A minibinder against a DUF4304 protein from Pectobacterium parmentieri

The binder covers a surface of strands, loops and neighboring helices on a DUF4304 domain-containing protein from Pectobacterium parmentieri. This surface is rich in arginine and lysine, with serines along the strands and aromatic side chains nearby. The binder is a helical protein of 63 residues. All structures and binding effects described here come from computation, and none has been measured.

The target sequence is: MKKSSKEIIETIVDVINPFFINNEFSLRNKRFFELDVDGGYKYQYEIVTSKNKGYFSLSLRLNLLNKSLMCPVNNVLEKTLKDERYKHPPNWSDKDIEDSIKSRLSNSTVASLSDWRRFKDDNEPLDEFRKRFSIWMCVFDELDEVVNWRVQVIKSANYSLNWFSSVSNEDWIIENTFYPSLVILKMKDDDRILSKYKDVFLKSRDKQEVELFFEHLVS

The starting design is: MFSKEEMKELAEKALDKLEKNDYPIYDPDYHDDIELLQRIISGGIPDSKKDRDDFKSILKSLL

Structure prediction before any mutation:
């Protein structure tokens, strides 16, 4: 009998819940394993499923949350996204724009890891890598089609602890994020802020947003 | 318009291009694009207007 999206999540949770409980995480909303740590950070291991026409999709997402950091980030972002000079996609209705802004401003996520390709060895073909590591992003009709999925999901939980510990610090955030890094540097009155802004501007796909964000941040 | 295999090939090229451009892989504002490309690479056909439009937008900007 075919499992529902809820049953797929429950099956995965049953396998990794002992690991996360032993590491002091708690289960929230049947799909998030969370741990509050020093500095206002929260570690979040997220299981995402969707039912599509003819398949299920499954992804694992690692999120670093911090409300006290993201509050000032979102305050500057609100001014940016509501600035009359900012051009939203031309095919969006007023409702689409309003929903998008609301969604972005409710975000307490400082950083996420969802690009599973970073775990691939340089010389390893992608199709061979997927045989051992597909659980991070896979599609299936039934979960048991994913080769060794129990072993893979346990490994993903172990990897998450290493990632969380490596990223839950200000220096990493300054180096590896866009808007959170600019806000931290501004709050510290740190001379690096201009060089970081130039780097963020060069790397961003939405240069107008970045320019307006920085303008609002420093005014 | 694109076959399943064509979409996988295009998604792989797009993801490779993002990596070469030093894409900010940890920024949550960008992870939806990465996840969409990875889902297509895994064989998931985009089946909503939003996903199809997002895929076309990514392809236009990178390829």
């Amino acid at each position: 009998m075919k499992k529902s999206s809820k049953e797929i999540i429950e099956t995965i949770v049953d396998v990794i819940n002992p690991f996360f409980i032993n590491n002091e995480f708690s289960l929230r909303n049947k799909r998030f394993f969370e741990l509050d740590v020093d500095g206002g950070y929260k570690y979040q291991y997220e299981i995402v499923t969707s039912k599509n026409k003819g398949y299920f999709s499954l992804s694992l997402r690692l999120n670093l949350l911090n409300k006290s950091l993201m509050c000032p980030v979102n305050n500057v972002l609100e001014k940016t996204l509501k600035d009359e000079r900012y051009k939203h996609p031309p095919n969006w209705s007023d409702k689409d724009i309003e929903d998008s802004i609301k969604s972005r401003l409710s975000n307490s996520t400082v950083a996420s890891l969802s690009d599973w390709r970073r775990f691939k060895d340089d010389n390893e073909p992608l199709d061979e890598f997927r045989k051992r590591f597909s659980i991070w992003m896979c599609v299936f009709d039934e979960l048991d089609e994913v080769v060794n999925w129990r072993v893979q999901v346990i490994k993903s939980a172990n990897y998450s602890l290493n990632w969380f510990s490596s990223v839950s610090n200000e220096d990493w955030i300054i180096e590896n994020t866009f808007y959170p890094s600019l806000v931290i540097l501004k709050m510290k009155d740190d001379d690096r802020i201009l060089s970081k802004y130039k780097d963020v501007f060069l790397k961003s796909r939405d240069k107008q947003e970045v320019e307006l964000f920085f303008e609002h941040l420093v005014s | 318009m694109f076959s399943k295999e064509e979409m996988k090939e295009l998604a792989e090229k797009a993801l490779d291009k993002l990596e070469k451009n030093d894409y900010p892989i940890y920024d949550p504002d960008y992870h939806d694009d990465i996840e969409l490309l990875q889902r297509i690479i895994s064989g998931g056909i985009p089946d909503s207007k939003k996903d199809r439009d997002d895929f076309k937008s990514i392809l236009k900007s990178l390829l």

In the starting model, the binder's first helix forms salt bridges from D16 and E19 to target R117. Its short second helix presents P24 to target F178 and Y26 to a group of residues around target W172. Its third helix runs across the strands, passing target R61 and M137, and the following loop reaches target K53 and Y55.

The first variant changes I to L at position 58, in the binder's fourth helix, where the isoleucine has no consistent contact with the target. Predicted affinity is essentially unchanged, and the starting design is kept. The leucine only grazes target R205, so exchanging one aliphatic shape for another probably matters little at this margin.

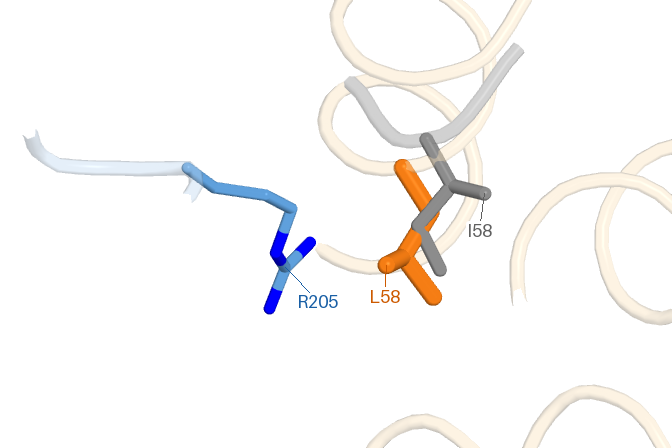
The substitution of I to L at position 58 is shown near target R205, with the old side chain in gray, the new one in orange and target residues in blue. Each close-up shows one of several predicted models, with close polar atoms joined by dashes; the discussion ignores those that don't recur across predictions.

The next substitution is P to L at position 28, in the third helix, where the proline rests against target T109. There is no appreciable change in predicted affinity, and proline stays. Leucine meets the same threonine. Nearby, binder D27 gains contact with target F178 while binder D29 loses its salt bridge to target R104, and these shifts may offset each other.

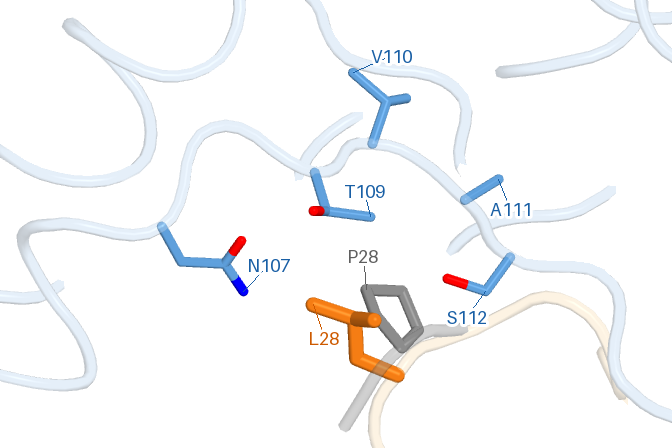
P to L at position 28 is shown with target T109, V110 and A111.

One variant combines K to E at position 20 with D to Y at position 47. The lysine, in the first helix, makes no lasting target contact. The aspartate, in a loop, lies against target N52 and hydrogen bonds to the backbone of target K53. Predicted affinity increases, and this becomes the best design so far, carrying both substitutions forward.

E20 also stays clear of the target, while Y47 lies along target K53, and binder D32 gains a salt bridge to target R61. An aromatic ring can cover the hydrocarbon part of a lysine, and a glutamate in place of a lysine could suit a basic surface even at a distance. The benefit cannot be assigned to either substitution alone.

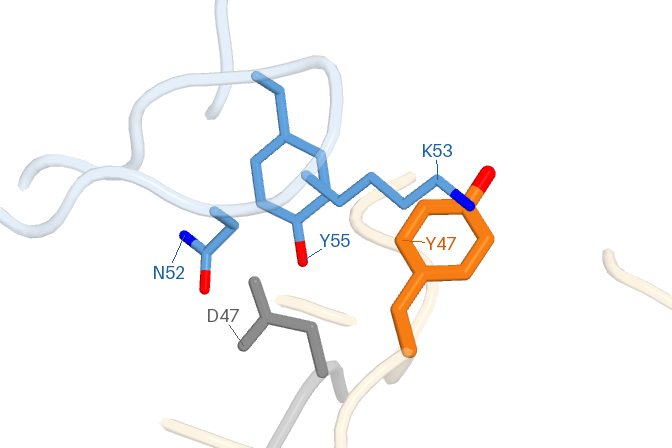
D to Y at position 47 is shown with target N52, K53 and Y55.

In the third helix, the next variant changes E to S at position 35. The glutamate touches target S114 and forms a salt bridge with target R61. Predicted affinity decreases, so the glutamate is retained. Serine only brushes target R61 and M137, and the neighboring bridge from binder D32 to R61 disappears too. The likely cause is that a short, neutral side chain supplies neither the reach nor the charge to engage the arginine.

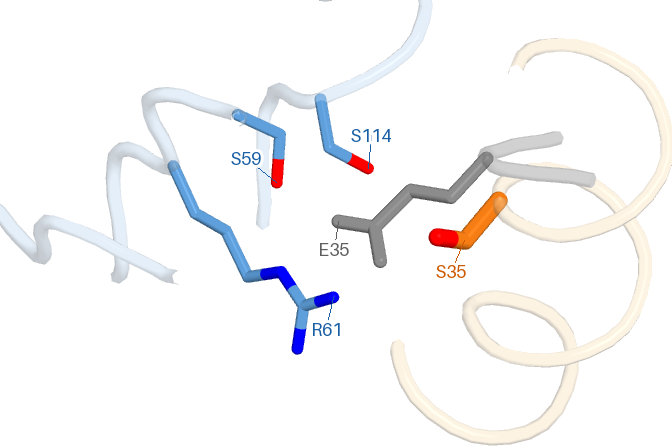
E to S at position 35 is shown with target S59, R61 and S114.

Another variant pairs Y to D at position 26 with Q to Y at position 38. Binder Y26 makes a backbone hydrogen bond with target S112, sits among target L113, W163, W172 and N176, and hydrogen bonds to target R118. Binder Q38 hydrogen bonds to target D115 and touches target W136 and M137. The result is a large decrease in predicted affinity, and both substitutions are discarded.

The binder can no longer be placed reliably on the target, so the new contacts are unknown. Putting a small, charged group among tryptophans and leucine is plausibly costly, but a bulky ring at position 38 could also interfere.

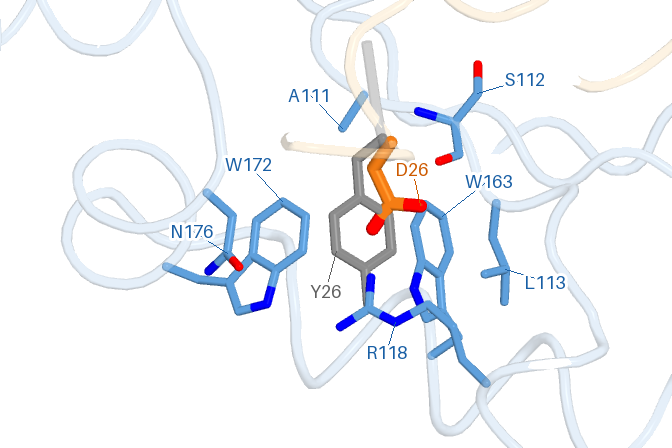
Y to D at position 26 is shown with target S112, L113, W163, W172 and N176.

The following variant changes P to Y at position 24, in the second helix, where the proline contacts only target F178. Here predicted affinity increases, and Y24 enters the best design so far. The tyrosine keeps the F178 contact, extends to target R205 and hydrogen bonds to the backbone of target K203 and R205. Binder Y23 also engages target N176, F178 and K196, although binder D22 and D33 lose salt bridges. A ring tipped with a hydroxyl appears well suited to spanning the distance between a nonpolar patch and exposed backbone.

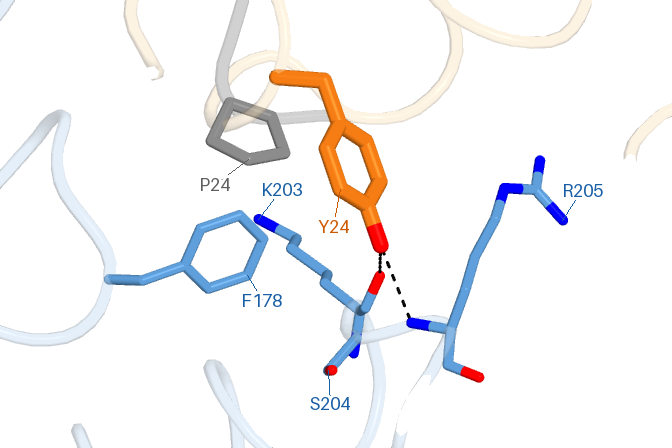
P to Y at position 24 is shown with target F178, K203, S204 and R205.

In the loop after the third helix, a variant substitutes G to V at position 43, where the glycine makes only glancing contact with target V139. Predicted affinity decreases sharply, and glycine is kept. Valine does rest against V139, while contacts shift around binder E35 and Q38, but these changes do not clearly explain so large a loss. Glycine can adopt backbone angles that are unfavorable for a branched residue, so valine may strain the turn out of the helix.

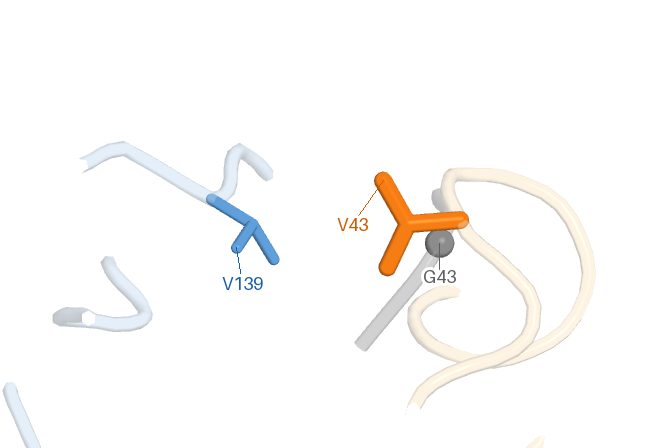
G to V at position 43 is shown with target V139.

The substitution of D to E at position 32 lengthens an acidic side chain in the third helix that forms a salt bridge with target R61. Predicted affinity stays about level, and the aspartate remains. Glutamate hardly reaches R61, while binder Q38 gains a hydrogen bond to target R130. The bridge from position 32 may be dispensable, perhaps because binder E35 pairs with the same arginine.

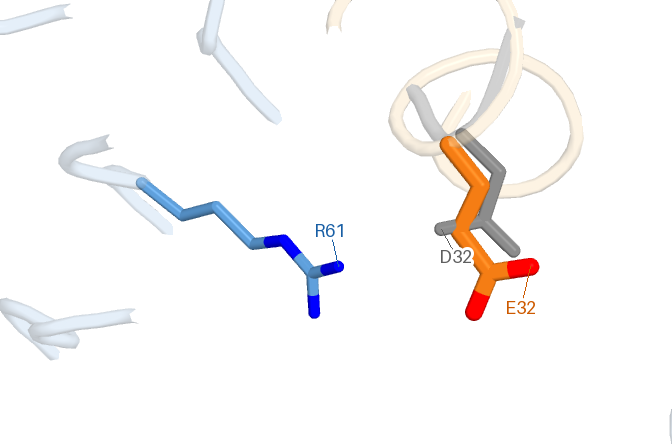
D to E at position 32 is shown with target R61.

Next door, a variant changes H to Q at position 31. The histidine lies against target R61 and hydrogen bonds to target S112. An increase in predicted affinity follows, and Q31 joins the best design so far. Glutamine touches both of those residues and hydrogen bonds to the side chain and backbone of target S114. Binder E35 also gains a hydrogen bond to S114, and binder P28 settles against target V110 and A111. A flexible amide, able to donate and accept hydrogen bonds, probably fits this polar site better than a rigid ring.

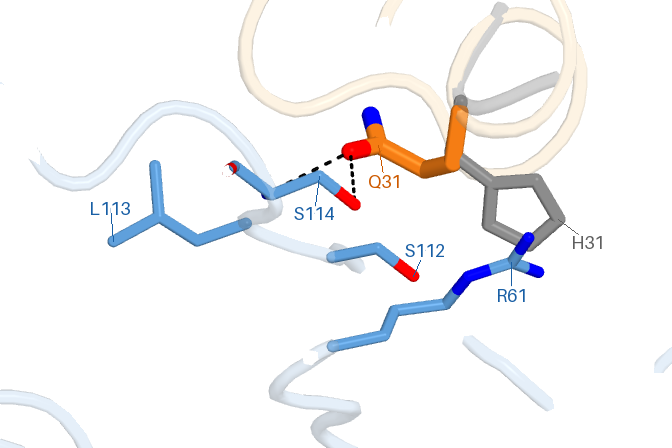
H to Q at position 31 is shown with target R61, S112 and S114.

Farther along that helix, the substitution is R to Q at position 39. The arginine hydrogen bonds to target S50 and lies across target Y55 and S57. Predicted affinity holds roughly steady, so the substitution is not adopted. Glutamine covers Y55 and S57 and hydrogen bonds to both, which suggests that a long polar side chain can serve here without a positive charge.

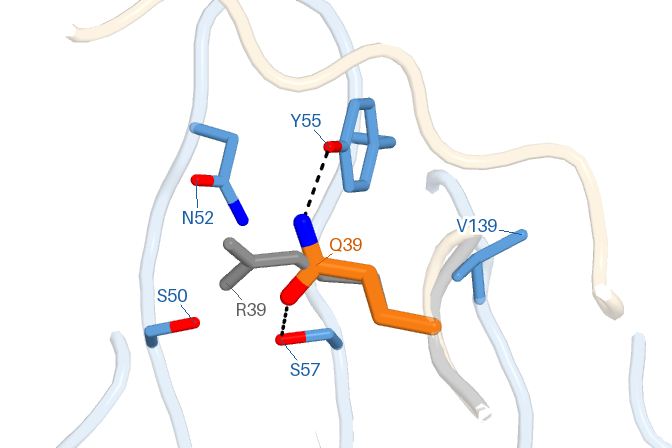
R to Q at position 39 is shown with target S50, Y55 and S57.

The next variant changes Y to P at position 24, restoring the original residue in a binder that now carries Q31. The tyrosine contacts target F178 and R205 and hydrogen bonds to the backbone of target K203 and R205. With proline, predicted affinity decreases, and tyrosine stays. Only the F178 contact survives at this position, and a recovered salt bridge from binder D22 to target K203 evidently does not compensate. The two opposite substitutions agree in supporting the tyrosine's reach and hydrogen bonding.

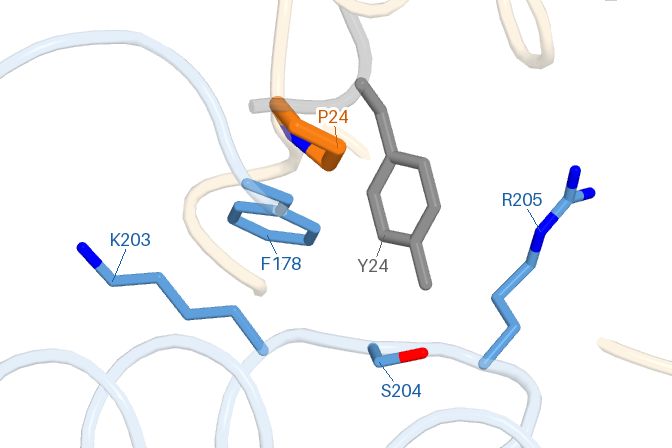
Y to P at position 24 is shown with target F178, K203 and R205.

Beside it, a variant makes the substitution Y to K at position 23. This tyrosine nestles among target N176, T177, F178, V200 and K203 and hydrogen bonds to target K196 and D199. Predicted affinity decreases, and Y23 is retained. Lysine touches target E175, N176 and F178 and forms a salt bridge with D199, but it also brings positive charge close to K203. The new ion pair seems a poor exchange for the ring's broad contact.

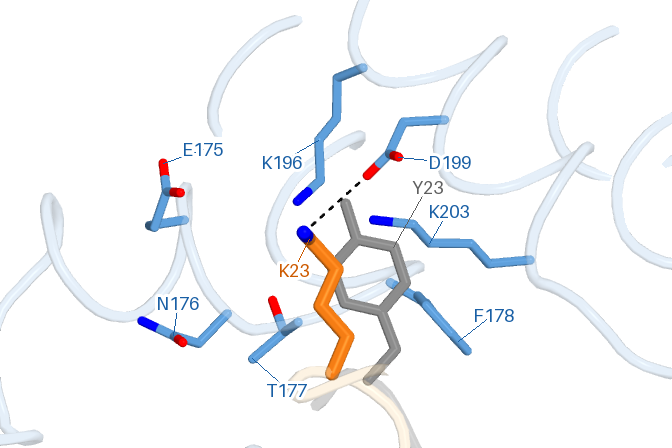
Y to K at position 23 is shown with target N176, F178, K196, D199 and K203.

Near the end of the third helix, the substitution is S to A at position 42. The serine hydrogen bonds to the backbone of target M137 and touches target C138 and V139. The variant is about equal in predicted affinity, and serine is kept. Alanine contacts all of these residues without the hydrogen bond, so a compact fit may count for more than the hydroxyl.

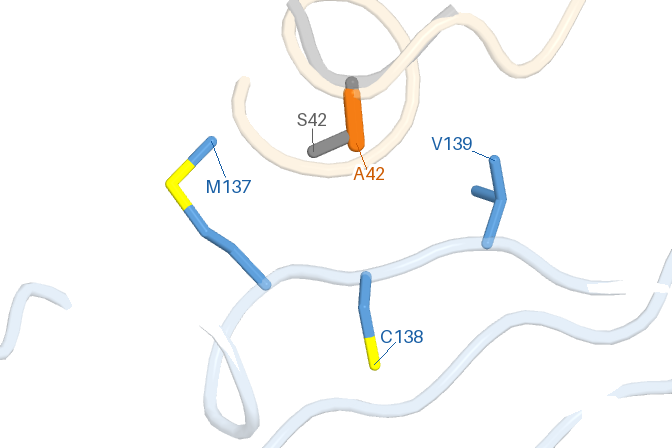
S to A at position 42 is shown with target M137, C138 and V139.

Another variant combines Y to L at position 26 with E to R at position 35. Binder Y26 pairs its backbone with target S112 and contacts target L113, W163, W172 and N176. Binder E35 touches target S59, hydrogen bonds to target S114 and forms a salt bridge with target R61. Predicted affinity decreases greatly, and neither substitution is kept.

Leucine preserves the backbone hydrogen bond, but its side chain reaches only W172. Arginine lies against target V48 and S59, with no link to R61 or S114. Both a less well filled aromatic site and the reversed charge probably contribute, though their shares cannot be separated.

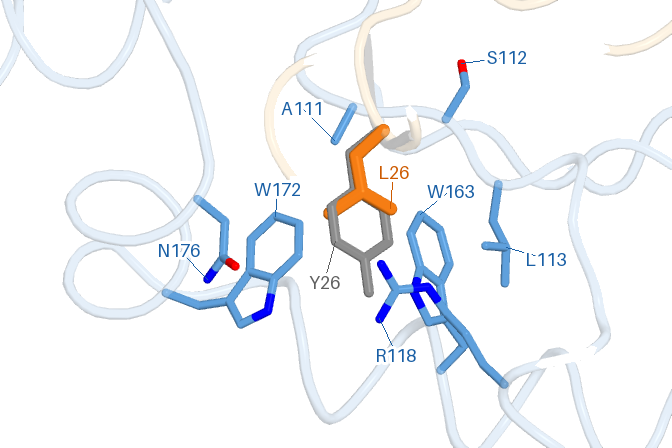
Y to L at position 26 is shown with target S112, L113, W163, W172 and N176.

In the loop, a variant changes I to Y at position 45, where the isoleucine's backbone hydrogen bonds to target Y55. Predicted affinity is much the same, and isoleucine stays. Tyrosine keeps that bond and adds no contact, as expected for an interaction that depends on the main chain.

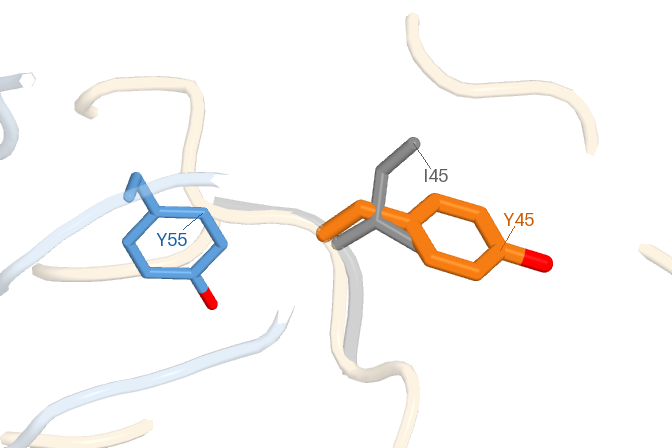
I to Y at position 45 is shown with target Y55.

The best design overall carries E20, Y24, Q31 and Y47. Its predicted affinity is far higher than that of the starting design, and its interface is modelled with confidence.

The final sequence is: MFSKEEMKELAEKALDKLEENDYYIYDPDYQDDIELLQRIISGGIPYSKKDRDDFKSILKSLL

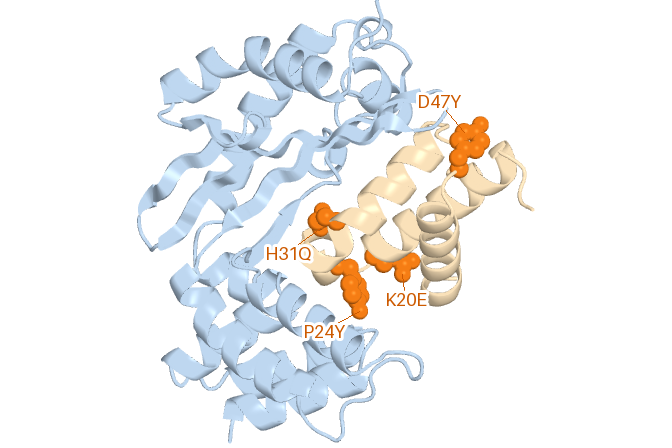
The final complex is shown with the target in pale blue, the binder in pale orange and the side chains that differ from the start as orange spheres.

Against this target, the predictions favor tyrosines at binder positions 23 and 24, where rings can contact target F178 and hydroxyls can reach polar groups around it. They also support keeping Y26 against target W163 and W172, although it is changed only alongside other substitutions. Over the strands, they favor glutamine at position 31 for target S114 and glutamate at position 35 for target R61 and S114. E20 and Y47 are favored as a pair. Position 39 accepts arginine or glutamine, position 42 accepts serine or alanine, and the substitutions tried at 28, 32, 45 and 58 make little difference. The predictions argue against lysine at 23, proline at 24, smaller side chains at 26, loss of the acid at 35, and valine in place of the loop glycine at 43.